Client: What is the target, and where does the binder sit?

Consultant: It is bacterioferritin, a bacterial iron-storage protein. The site is a largely helical surface mixing nonpolar and charged side chains, and the minibinder lies against it with two helices.

Client: The target sequence is: MDKQKSIQILQAYATGLAAQSLQHKVQSRIFADQGFGKLGEKYAEHASEEMGWVDRFIERILDLGATPQVEAAPAMPVFTDPVEYIKADLKVSVDNVPVLQQVTCSLADDFKTYDILKAYALDEEEDMLWSETQLDLIEKIGLQNWLVKQL

The starting binder is: NKVEDAQIDAYILLQLAIKFTKKGLQIIEDNKDGNPAARALAKAYVERGFENFDKYLANLEVVEEVEKEEQ

The two are predicted to dock like this:
């Protein structure tokens, strides 16, 4: 088992996901302020679940005998248009989920870290598919009808 | 309306079921040489697909009940 590889991977995901969680939280409040309460609740739930995963990554780093770090992350854009945000969030998922699947499989000799990242990968896939399906619904029922569903 | 909302939920659940199952099967196809880590990941994807399919079937019962209530 290569502990340094597991620690580096866990730290990278903890840092990136914490930043993404903050963006989801900010976006949830923007959409709620616009009156889209259901959309806001969805992204607030995402933010909470993501901080739960960050907590698990931190716990595993400690179990491996390392000290978790608080690292800077790049600034993330903020959107006022719900559709533009869903598209942007989906693009992040499309770019990152295949990499996460590869990384997860590369950790097979650290079965505890593998199990954590496998479960995380399934949740990330589900979030990506949710975003994709929202865009499909907008095409099927129209933007105005979809927006009414988000109130 | 309640019927339309329930139908949308069913559509989402069915899409999740299909996509998770397809990705799990693709991982098996891509790893015929028996990589245990890839096999375990594929199994997890297929299982999540079946979980969403079960939710879809349960949601169909909700669609039927909501339709009755709106009559």
């Amino acid at each position: 088992m290569d502990k340094q590889k597991s620690i580096q991977i866990l730290q990278a995901y903890a840092t990136g996901l914490a930043a993404q969680s903050l963006q989801h939280k900010v976006q949830s409040r923007i959409f709620a302020d616009q009156g889209f309460g259901k959309l806001g609740e969805k992204y607030a739930e995402h933010a909470s679940e993501e901080m739960g995963w960050v907590d698990r990554f931190i716990e595993r780093i400690l179990d491996l005998g390392a000290t978790p770090q608080v690292e800077a992350a790049p600034a993330m854009p903020v959107f006022t248009d719900p559709v533009e945000y869903i598209k942007a969030d989906l693009k992040v998922s499309v770019d990152n989920v295949p990499v996460l699947q590869q990384v997860t499989c590369s950790l097979a000799d650290d079965f505890k870290t593998y199990d954590i990242l496998k479960a995380y990968a399934l949740d990330e896939e589900e979030d990506m598919l949710w975003s994709e399906t929202q865009l499909d619904l907008i095409e099927k029922i129209g933007l105005q009808n979809w927006l009414v569903k988000q109130l | 309306n309640k019927v339309e909302d329930a139908q949308i939920d069913a559509y989402i659940l069915l899409q999740l079921a299909i996509k998770f199952t397809k990705k799990g099967l693709q991982i098996i196809e891509d790893n015929k040489d028996g990589n245990p880590a890839a096999r375990a990941l594929a199994k997890a994807y297929v299982e999540r697909g079946f979980e969403n399919f079960d939710k879809y079937l349960a949601n169909l019962e909700v669609v039927e009940e909501v339709e009755k209530e709106e009559q």

Consultant: Every structure and effect here is computed, with no experimental confirmation. Each variant is compared with the parent, the best design so far, and replaces it only if predicted to be better.

Client: Briefly: I12A+A40L and predicted binding?

Consultant: No real effect. On binder helix 1, Ala12 gives up isoleucine's packing on target Leu137 and only grazes Thr133. On helix 2, Leu40 rests on target Tyr114, which alanine only brushed. The loss and gain may cancel.

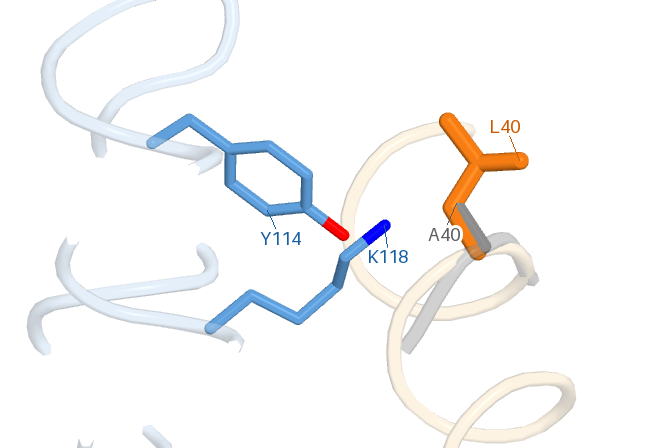
A40L beside target Tyr114 and Lys118, with the old side chain gray, the new one orange and target residues blue. In every panel, a dashed line is a polar contact in that particular model; only those that persist from model to model count as bonds in the text.

Client: Does A44L undermine the parent's modelled binding?

Consultant: Yes, severely, leaving no reliable pose. Ala44, on helix 2, nestles against target Lys118 and Leu122, where leucine probably lacks room.

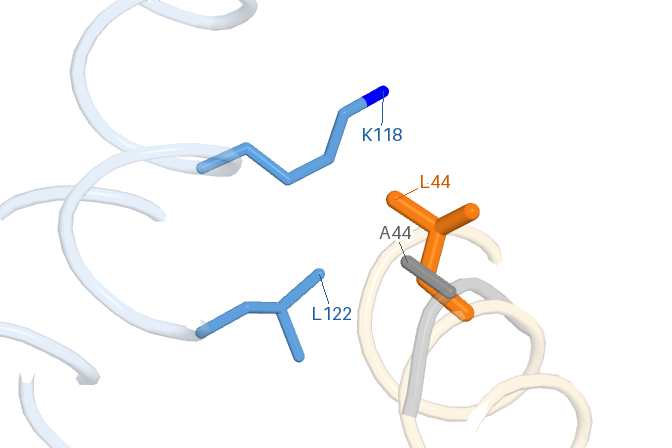
A44L with target Lys118 and Leu122.

Client: Is E4D+A40E likely to harm binding?

Consultant: No, it is predicted to be neutral. Early in helix 1, the shorter Asp4 loses glutamate's salt bridge to target Lys149, while Glu40 settles against target Tyr114.

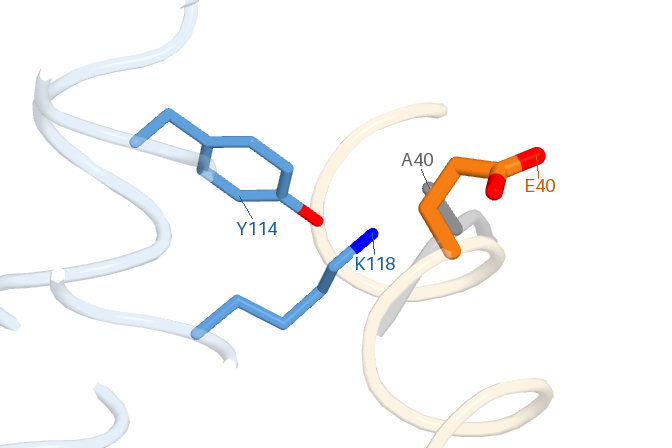
A40E with target Tyr114 and Lys118.

Client: Is N52G expected to increase affinity?

Consultant: No, a large decrease is expected, and the pose becomes uncertain. Asn52 only skims target Glu126, so contacts explain little. Glycine's flexibility may destabilize this stretch of helix 2.

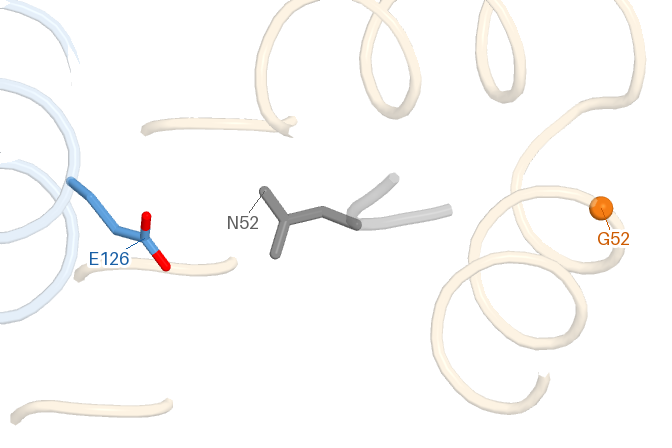
N52G overlaid on the parent's pose, with target Glu126.

Client: Should F20Y be avoided?

Consultant: Yes, predicted binding drops. Phe20, on helix 1, lies against target Leu122, Glu125, Glu126 and Leu129. Tyrosine adds hydrogen bonding to the target backbone but packs less on Leu122. Burying its hydroxyl may cost more than that bonding returns.

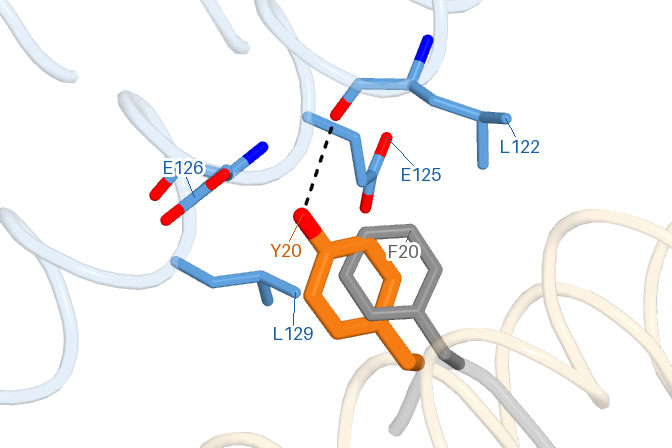
F20Y among target Leu122, Glu125, Glu126 and Leu129.

Client: Does modelled binding get worse or better with A40N+A44L?

Consultant: Much worse, most likely, with no trustworthy pose. Both alanines face target Lys118, and A44L alone already has this effect, so Asn40 cannot be judged.

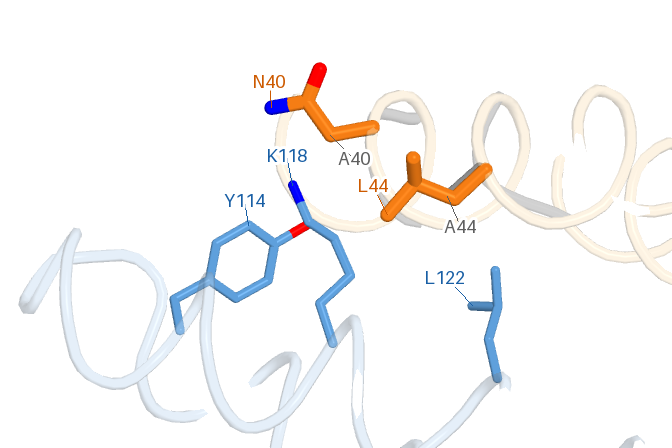
A40N+A44L with target Tyr114, Lys118 and Leu122.

Client: In short, what does K19D do to predicted binding?

Consultant: It impairs it. Lys19, on helix 1, forms a salt bridge with target Glu132. Aspartate still contacts target Leu129 but puts a negative charge beside that glutamate, presumably turning attraction into repulsion.

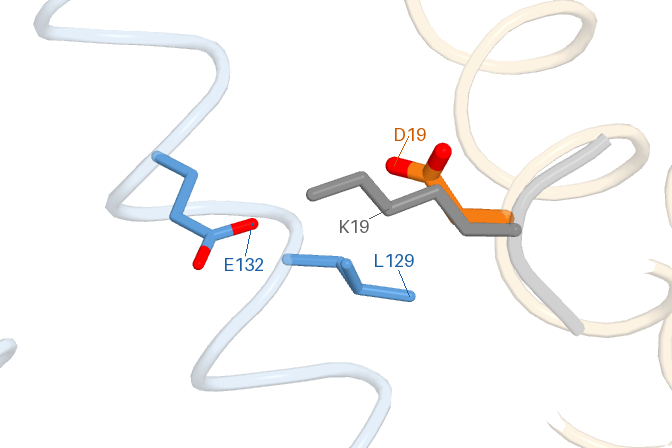
K19D with target Leu129 and Glu132.

Client: Does L16I+V66L undermine what the parent does well?

Consultant: No, it is predicted to build on it, and becomes the parent. On helix 1, Ile16 keeps leucine's nonpolar contact with target Leu129 but leaves the charged Glu126, and binder Ala37 gains packing on target Tyr114. Position 66, late in helix 2, has no lasting target contact either way. Neither edit can be credited alone.

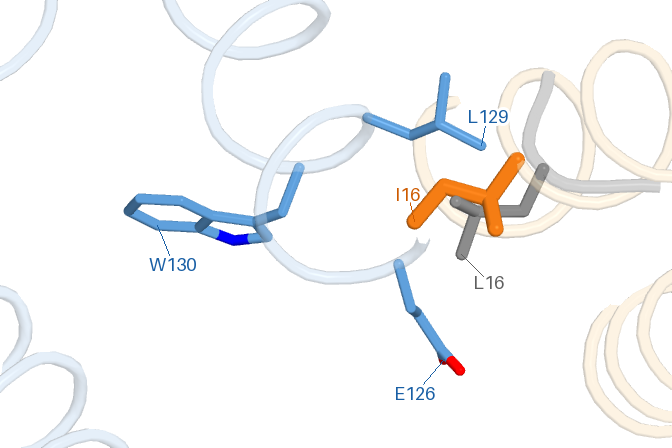
L16I with target Glu126, Leu129 and Trp130.

Client: Is E4Y+K19H likely to hurt binding?

Consultant: Yes, the prediction is that it does. Tyr4 loses the salt bridge to target Lys149 and merely brushes Ile141. His19 hydrogen-bonds to target Glu125 but gives up the bridge to Glu132. Binder Tyr11, Gln15 and Ala37 also lose some packing. The lost charge pairing is a plausible cause.

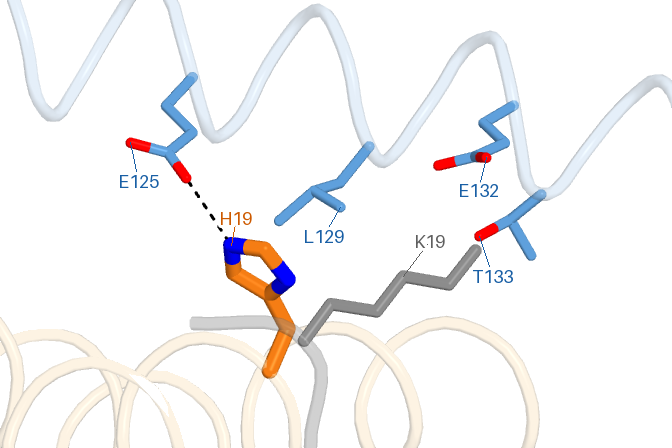
K19H with target Glu125, Leu129, Glu132 and Thr133.

Client: Should I expect higher affinity from N1A+L41A?

Consultant: No, a decrease is expected. Asn1, at the binder's tip, hardly reaches target Lys149, and alanine loses even that. Leu41, on helix 2, packs against target Gln101 and Lys118, with a backbone hydrogen bond to Tyr114, and Ala41 keeps none of this. That seems the bigger loss, though the edits are not separated.

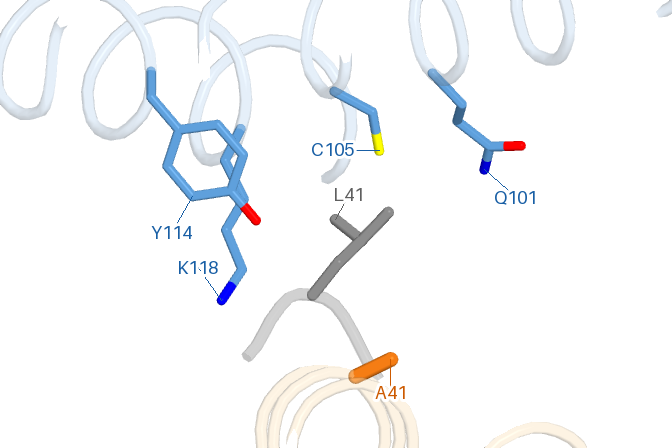
L41A with target Gln101, Cys105, Tyr114 and Lys118.

Client: Is I8V one to avoid?

Consultant: Yes, computed binding falls. Ile8, on helix 1, spans target Leu137 and Lys149. Valine, a carbon shorter, reaches only Lys149, which probably leaves nonpolar surface uncovered.

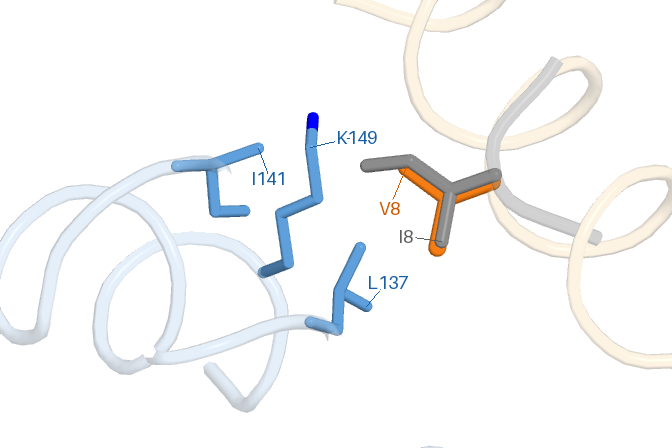
I8V with target Leu137, Ile141 and Lys149.

Client: Is predicted binding worse or better with A40G?

Consultant: Better, most likely, so it joins the parent. Glycine, like alanine, only grazes target Tyr114 and Lys118, and binder Leu41 actually loses its packing on Lys118. The contacts do not explain the gain.

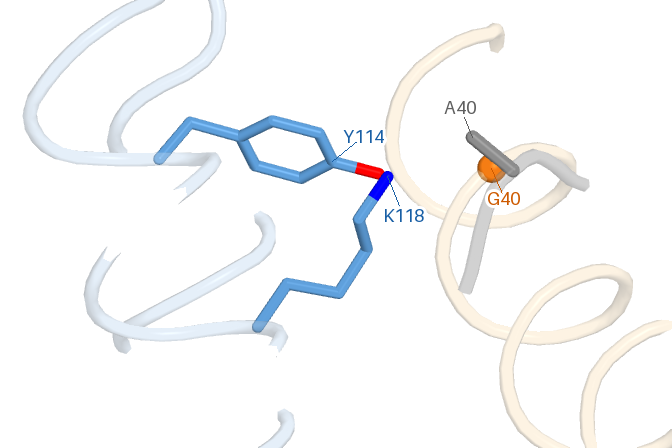
A40G with target Tyr114 and Lys118.

Client: Briefly: I27M and modelled binding?

Consultant: It improves it, and is carried forward. Ile27, on helix 1, just brushes target Gln101, and methionine makes no lasting target contact. Binder Leu41 regains its packing on target Lys118, so the benefit may be indirect.

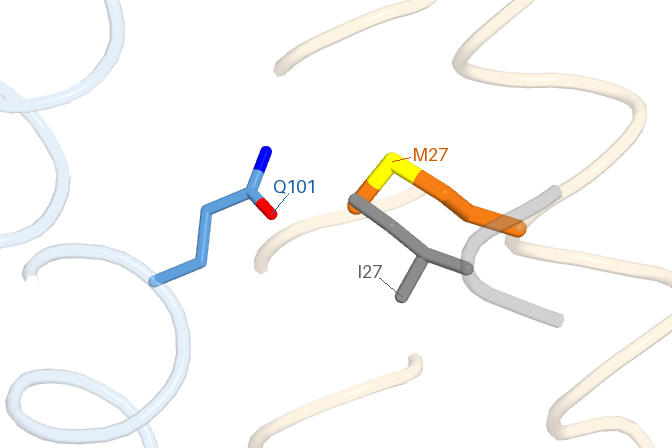
I27M with target Gln101.

Client: Does V3T+F20M undermine the parent's predicted binding?

Consultant: No, it keeps pace. Position 3 stays clear of the target. Met20 retains target Leu122, Glu125 and Glu126 but loses Leu129, while binder Arg48 and Asn52 gain contact with Glu126. A flexible nonpolar chain can apparently stand in for the ring.

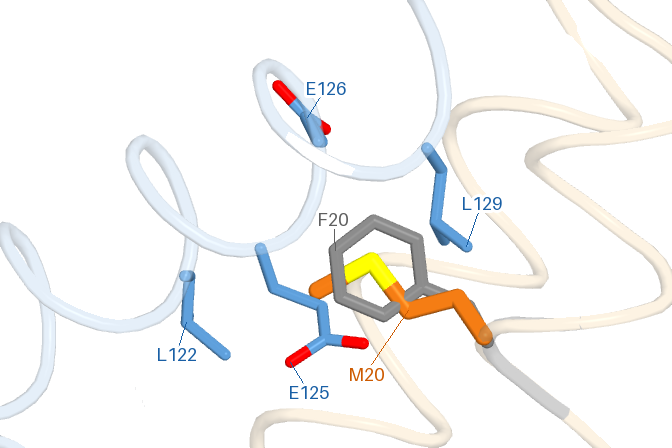
F20M among target Leu122, Glu125, Glu126 and Leu129.

Client: Is E67M likely to be harmful?

Consultant: No, it is likely neutral in the model. Near the end of helix 2, neither glutamate nor methionine engages the target.

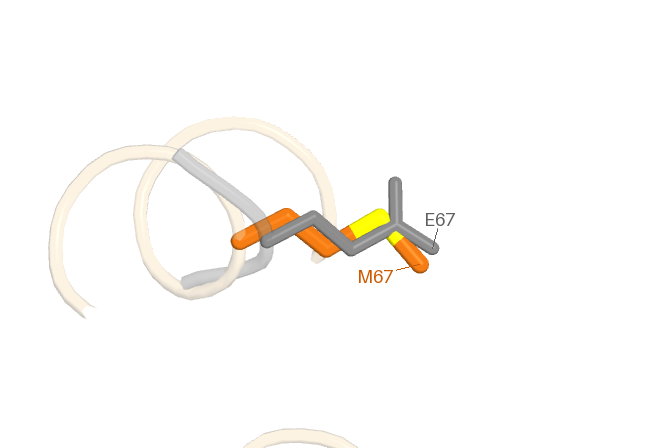
E67M, with no target residue close enough to draw.

Client: Is E4Q+A38R expected to raise affinity?

Consultant: No change is expected. The uncharged Gln4 loses the salt bridge to target Lys149, as does binder Asp5, but binder Asp9 takes over, perhaps compensating. On helix 2, Arg38 leans on target Cys105, which alanine scarcely reached.

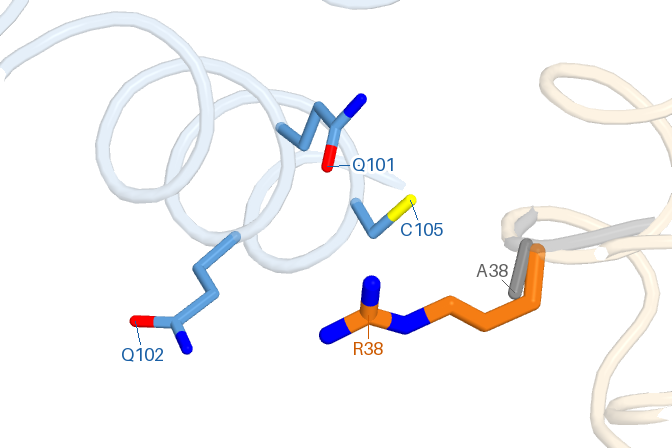
A38R with target Gln101, Gln102 and Cys105.

Client: Should I steer clear of E4Q+F20Y?

Consultant: Yes, predicted binding declines. Binder Asp9 again takes over target Lys149, while Tyr20 trades packing on target Leu122 for hydrogen bonds to its backbone and to Glu126. Tyrosine is the likelier cause, given its earlier showing alone.

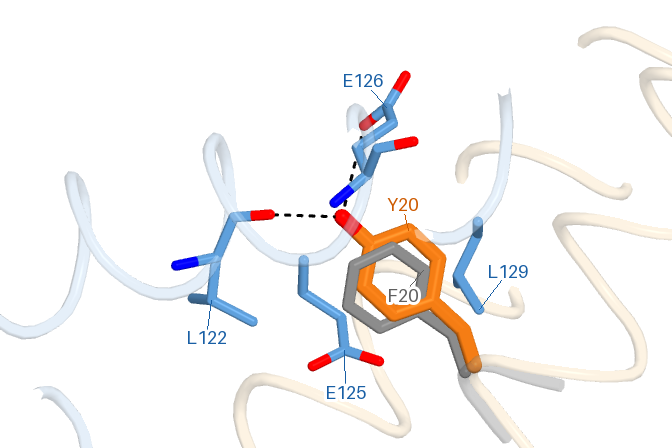
F20Y with target Leu122, Glu125, Glu126 and Leu129.

Client: Does K19R+A37R make modelled binding worse or better?

Consultant: Most likely neither. Arg19 preserves lysine's salt bridges to target Glu132 and Asp136. On helix 2, Arg37 keeps alanine's contacts with target Cys105 and Tyr114, extends to Ala108 and Phe111, and hydrogen-bonds to the backbone of Leu107 and Ala108. Immobilizing such a long side chain may offset those additions.

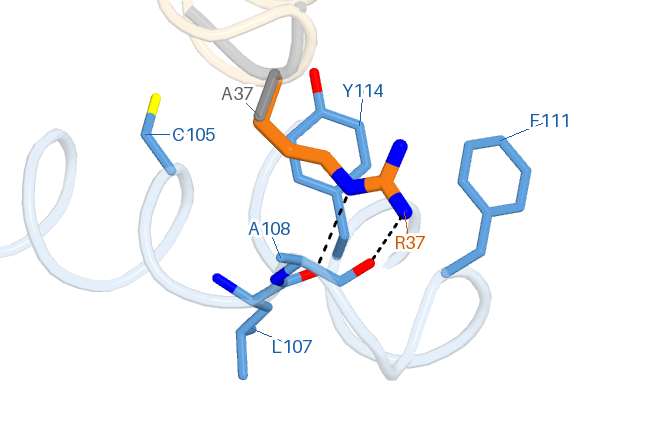
A37R with target Cys105, Leu107, Ala108, Phe111 and Tyr114.

Client: In brief, F20Y alone on this parent, and predicted binding?

Consultant: It impairs it. This time tyrosine keeps all of phenylalanine's packing, including target Leu122, and adds hydrogen bonding to Glu126 and the target backbone. Lost packing therefore cannot be the whole explanation, and the hydroxyl itself seems ill suited here.

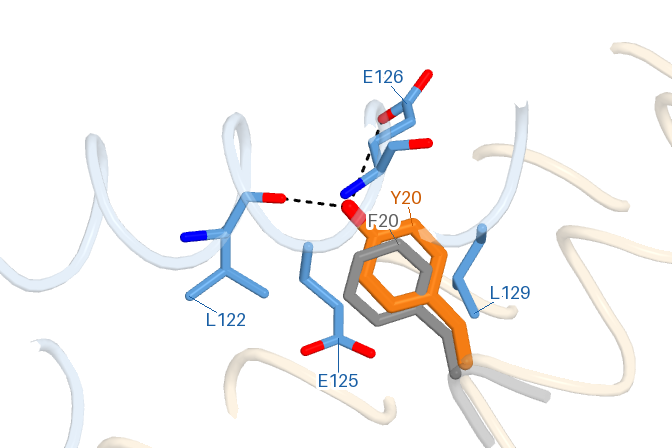
F20Y against target Leu122, Glu125, Glu126 and Leu129.

Client: Which design comes out best?

Consultant: The one carrying L16I+I27M+A40G+V66L, predicted to bind far better than the start, with a confidently modelled interface. Its sequence is: NKVEDAQIDAYILLQIAIKFTKKGLQMIEDNKDGNPAARGLAKAYVERGFENFDKYLANLEVVEELEKEEQ

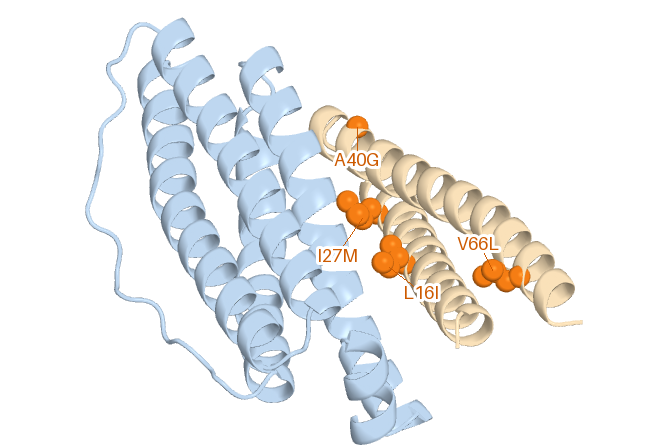
The final complex, with the target pale blue, the binder pale orange and side chains that differ from the start as orange spheres.

Client: So what does this target want from a binder?

Consultant: The predictions favor nonpolar side chains along helix 1: Ile8 reaching toward target Leu137 and Lys149, Ile16 on Leu129 and Trp130, and phenylalanine, or possibly methionine, at 20 by Leu122. Binder Tyr11 and Ile12 cover target Thr133 and Leu137. Around these, they favor complementary charge, with lysine or arginine at 19 for target Glu132 and Asp136, and an acidic residue near target Lys149.

On helix 2, they favor a small Ala44, glycine at 40 and probably leucine's bulk at 41, all near target Lys118, with Met27 on helix 1 perhaps helping indirectly. Binder Lys23, Tyr45 and Arg48 meet the target's acidic patch of Asp123, Glu125 and Glu126, though no variant tests them. The predictions argue most strongly against leucine at 44 and glycine at 52, and also against tyrosine at 20, aspartate at 19 and shortening Ile8.